Designing a minibinder against a mosquito glutathione transferase

The binder covered a largely hydrophobic groove on a mosquito glutathione transferase, walled by helices on one side and by loops from the start of the chain on the other, with a few basic side chains at the rim. Every structure and change in binding described here was computed, and none was measured in the lab.

Target: MPAPTLYYFPMSPPARAVLLLMKELELPMNLKEVNPLAGETRTEEFMRMNPEHTIPTLDDNGFYLGESRAILSYLIDAYRPGHTLYPNIPKEKALINRVLHHDLGSFYPKFFGTIGALFSGAATEISDEMKTTTQKALTDLEHYLTRNDYFAGENLTIADLSLVPTIASAVHCGLDLTNYPRLNAWYESCRVLKGFEDDQEAARQVGEYLRSKFPTGLEALN

Starting binder, 64 residues: MFNMEGMPPELKEALEELERMLEEHPGTPVEEIIEQFEKVLLEEGRFSAEVVKNIIEYIRIFLL

Each design added substitutions to the template, meaning the best binder so far, which at first was the starting sequence. Substitutions always refer to the binder.

The first design was E31R/F47M/E57A. Binder E31 had formed a salt bridge with target R42, F47 had rested on target A122, and E57 had paired with target K213 and hydrogen bonded to Y209. Predicted affinity weakened sharply, and the template stayed. No reliable pose emerged, but removing both salt bridges and putting an arginine near target R42 was a plausible cause.

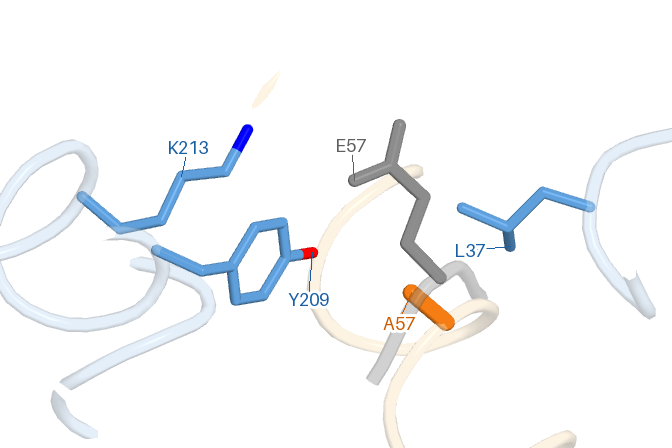
E57A overlaid on the earlier pose near target L37, Y209 and K213, with the old side chain gray, the new one orange and target residues blue. Dashes in these pictures mark polar contacts in a single prediction; the text goes by what most predictions agree on, which may be fewer bonds.

In E5A/L11H, binder E5 had only grazed the target, while L11 had lain against target A117 and A122. It seemed from the prediction that the pair left affinity much lower, so it was dropped. The binder could not be placed with confidence. A polar histidine may have been a poor partner for two alanine methyl groups.

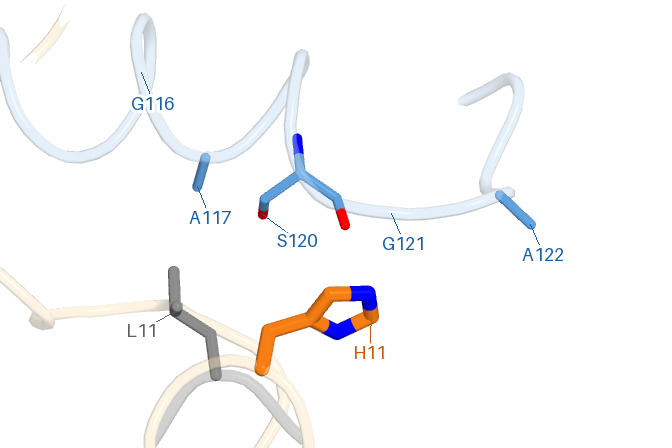
L11H beside target A117, S120 and A122.

E5Q/G6H/Y58M changed two loop residues that skimmed the target, along with Y58, which had hydrogen bonded to the backbone of target F112 and packed against F112, G116, F119 and L210. The predicted call was reduced binding, and the template stood. H6 reached target K110 and Q5 made no lasting contact. M58 kept most of the packing but lost L210 and the hydrogen bond, suggesting that a greasy chain only partly replaced tyrosine.

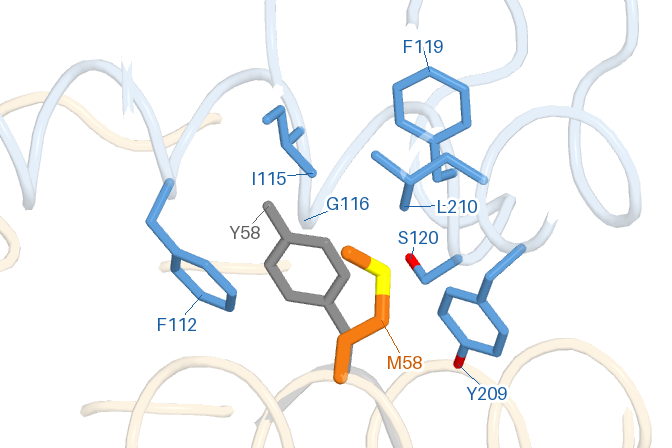
Y58M among target F112, G116, F119 and L210.

E35W/Y58Q/R60V replaced the same tyrosine, along with binder E35, a salt bridge partner of target R42, and R60, which had leaned on target P36 and L37. With these applied, the hold on the target was expected to weaken greatly, and they were discarded. There was no trustworthy pose to inspect, though losing an aromatic ring and a charge pair together could account for the result.

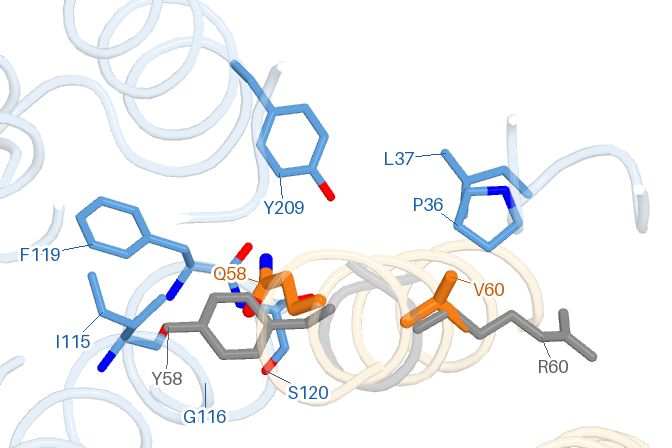
Y58Q and R60V with target P36, L37, G116 and F119.

Next came I55A/F62I. Binder I55 had touched target S120, and F62 had filled a pocket of target P13, F112, V206, Y209 and L210. What happened to predicted binding was that it fell steeply, so the template was unchanged. The pose was uncertain. Both new side chains were smaller, and a branched isoleucine probably could not fill the space of a phenyl ring.

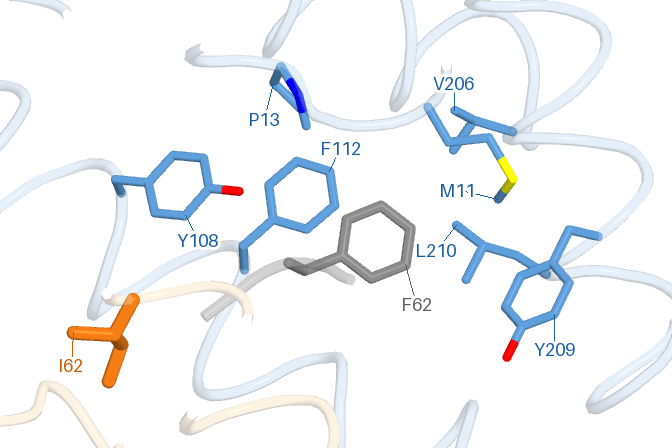
F62I overlaid on the earlier pose among target P13, F112, V206, Y209 and L210.

In P8S/F47L, binder P8 had sat on target A117 and A123, and F47 on A122. With this pair the target was predicted to be held more weakly, and it was not adopted. No dependable pose was found. Serine may have loosened a loop that proline had stiffened, or leucine may have covered less surface.

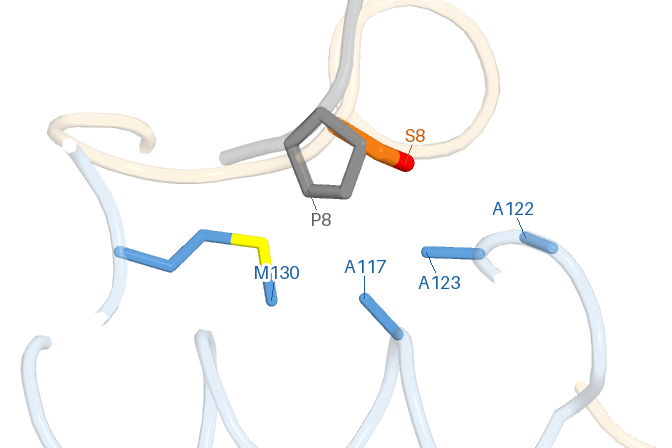
P8S near target A117, A122 and A123.

E5K/V51E/E57L altered the peripheral E5, the V51 that had lain on target G121, and the E57 that had bonded to target Y209 and K213. Modelled affinity weakened, and the set was left behind. The placement was again unreliable. Leucine could make neither of the polar bonds of E57, and a charge against target G121 may have added to the cost.

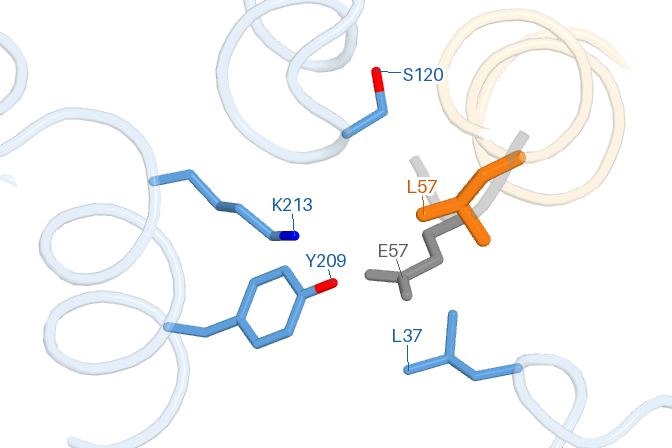
E57L near target L37, Y209 and K213.

E5Y/V51F/Y58N revisited binder E5 at the edge, V51 over target G121, and Y58 against target F112 and F119. The computation appeared to leave affinity far lower, and the template remained. With no credible pose, I could only infer that the short, polar asparagine left the tyrosine's site underfilled, while phenylalanine may have crowded position 51.

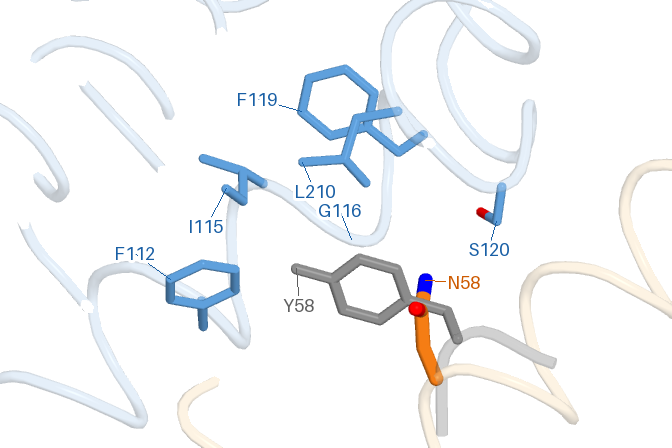
Y58N overlaid on the earlier pose beside target F112, G116, F119 and L210.

E5T/E10A/L63V changed three residues with only glancing contacts: E5 near target K110, E10 near A122, and L63 near Y108, F112 and G113. The predicted verdict was essentially no change in binding, so the template was kept. T5 stayed marginal, A10 settled on target A122, and V63 lost touch. Binder E50 took over the salt bridge to target K213 from E57, so gains and losses may have cancelled.

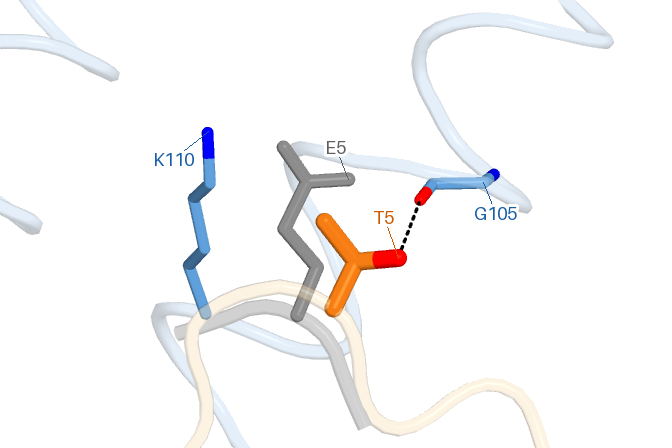
E5T near target G105 and K110, with the old binder overlaid on the new pose.

In E44N/R60K, binder E44 had made no lasting contact, and R60 had packed against target P36 and L37 while lying close to the positive R42. With the pair applied, binding was expected to strengthen, and this design became the template. K60 kept the packing without the close approach to R42, which may have eased repulsion. N44 remained off the target, and binder E31 traded its salt bridge for a hydrogen bond to target T41.

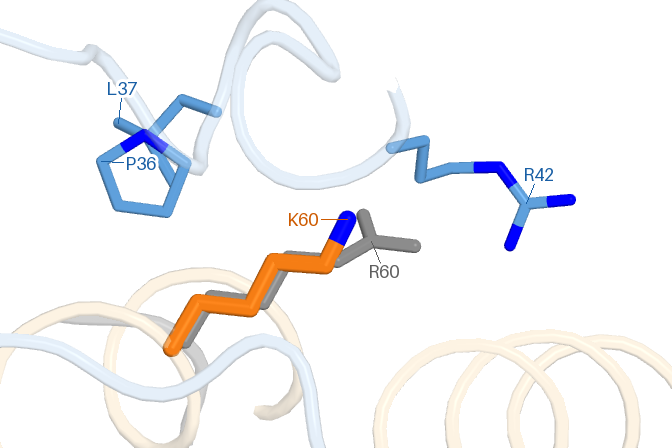
R60K beside target P36, L37 and R42.

L22K/Q36E/L63F changed two residues away from the interface and L63, which in the new template rested on target F112 and G113. Predicted binding went up, and all three were carried forward. F63 spread across target Y108, P109, F112 and G113, and binder F2 and N3 picked up contacts around target G113. The larger ring was the likeliest contributor, although K22 and E36, still off the target, could have helped the fold.

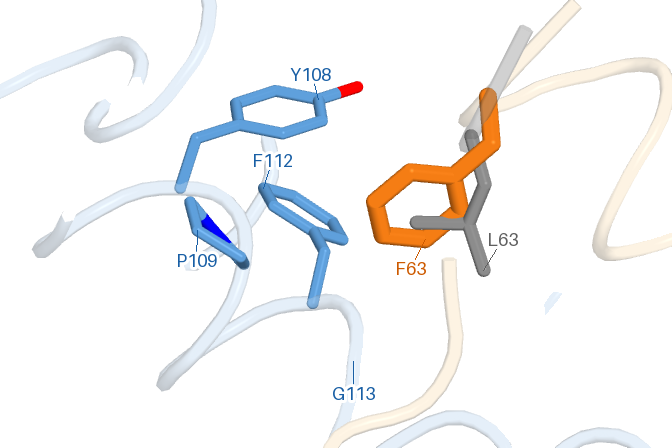
L63F against target Y108, P109, F112 and G113.

P8S/R20E/F47L combined an earlier pair with a charge reversal. Binder P8 had touched target A123, F47 had touched A122, and R20 had no regular partner on the target. The model had the target held much more weakly, and the set was rejected. The pose shifted: S8 made a backbone hydrogen bond to target G113 and packed on A117, but the recent F2 and N3 contacts vanished, and neither L47 nor E20 engaged. Both designs containing P8S/F47L had thus lost ground, suggesting that at least one of the original residues mattered.

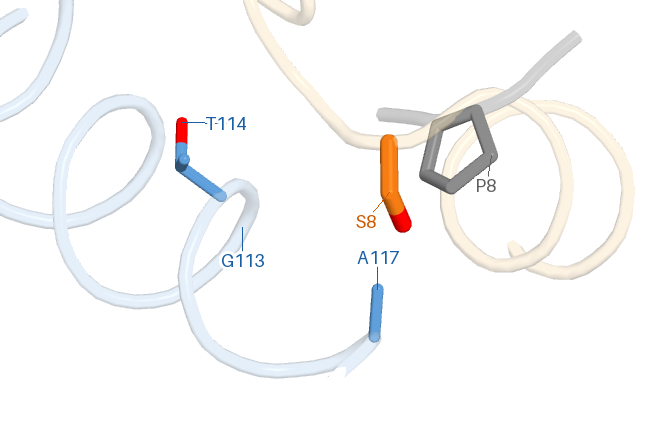
P8S near target G113, T114 and A117, with the old binder overlaid on the new pose.

In F2Q/I55M/I61V, binder F2 had covered target G113 and G116, I55 had met S120 and A122, and I61 had nestled against M11, L37 and Y209. Computed affinity weakened greatly, and the template held. Q2 let go of the target, M55 lost A122, and the shorter V61 no longer reached M11. The loss of hydrophobic contact at three sites probably added up.

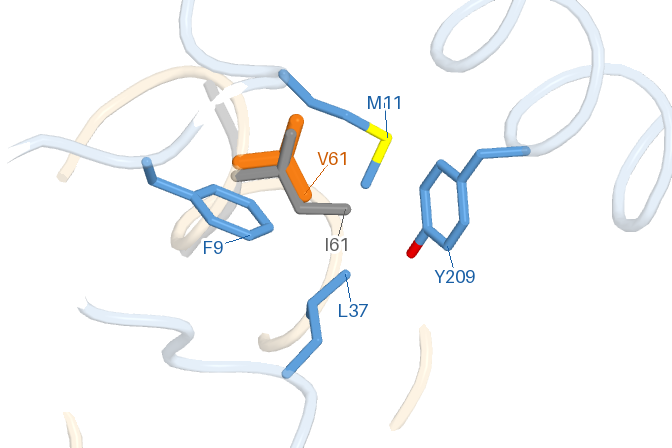
I61V among target F9, M11, L37 and Y209.

P26K/K39R/S48T changed three residues that had no persistent contact with the target. It seemed to leave predicted affinity higher, and it became the template. Only R39 came near the target, brushing E129, but the pose shifted. Binder E24 paired with target R42, F37 met G116 and V40 met A122, while contacts from F2 and N3 were lost. The substituted residues' own contacts did not explain the gain, which may have come from the new seating.

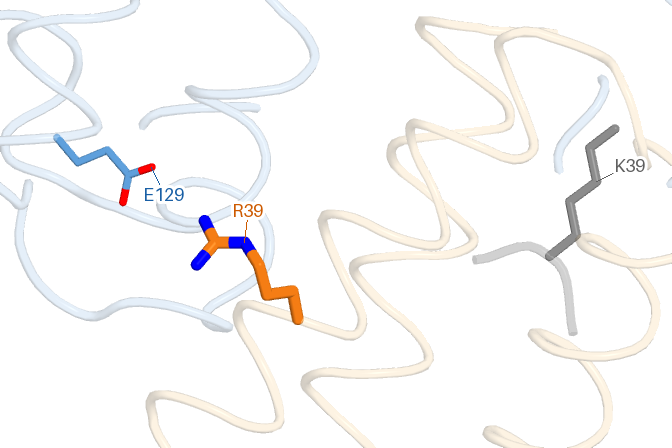
K39R near target E129, with the old binder overlaid on the new pose.

In R46N/E57W/F62Y, binder R46 had hydrogen bonded to the backbone of target G121 and packed against T124, E57 had bonded to Y209 and K213, and F62 had occupied its pocket. The predicted call was poorer binding, and none was kept. Y62 preserved the pocket contacts, and N46 bonded to the backbone of target G121 and A122 but left T124. W57 retained only target L37, making its lost polar bonds the leading suspect.

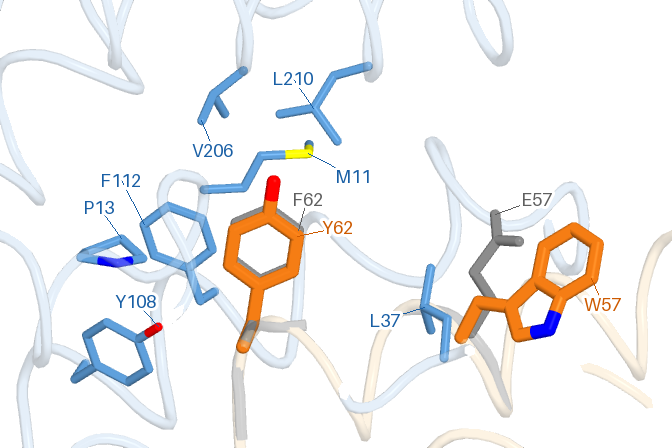
F62Y and E57W with target P13, L37, F112, V206 and L210.

R20E/V52I changed two residues with no stable contact on the target. With both applied, binding was expected to weaken, and the template stayed. Neither new residue engaged the target, yet the pose moved, restoring the F2 and N3 contacts and giving up those of binder E24, F37 and V40. The effect was presumably indirect, perhaps through the packing of the binder's helices.

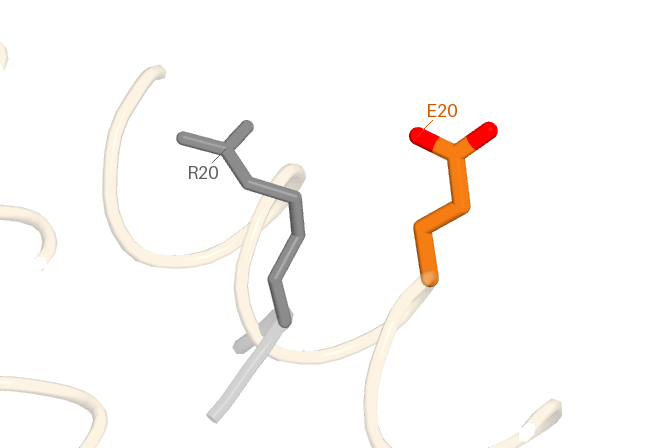
R20E with the old binder overlaid on the new pose and no target residue close enough to draw.

The best design overall carried L22K/P26K/Q36E/K39R/E44N/S48T/R60K/L63F. It was predicted to bind far better than the start, with a confidently modelled interface.

Final binder: MFNMEGMPPELKEALEELERMKEEHKGTPVEEIIEEFERVLLENGRFTAEVVKNIIEYIKIFFL

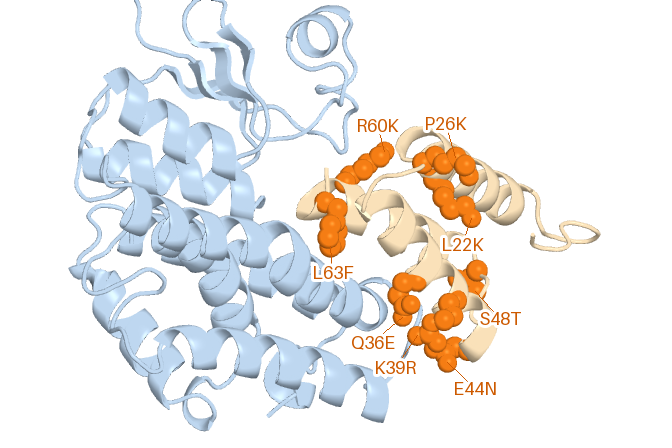
The final complex, with the target pale blue, the binder pale orange and side chains that differ from the start as orange spheres.

Since no substitution was tested alone, the lessons for individual positions were inferences. The predictions favored an interface carried by the binder's third helix: tyrosine at 58 to pack on target F112 and F119 and bond to the backbone, phenylalanine at 62 for the pocket around target P13, V206 and L210, another at 63 over target Y108 and P109, and isoleucines at 55 and 61. At the rim they favored glutamate at 57 for target Y209 and K213, an acid such as E24 within reach of target R42, and lysine over arginine at 60. Binder F37, V40, L41 and V51 supplied nonpolar cover for the small residues from target G116 to A122, while N44, R46 and N54 bonded to the backbone there.

The predictions argued against shrinking the hydrophobic anchors, replacing Y58 or E57, and putting polar side chains against the target's alanine and glycine patch. They also called for care away from the interface, where substitutions were accompanied by shifts in the whole pose, for better and for worse.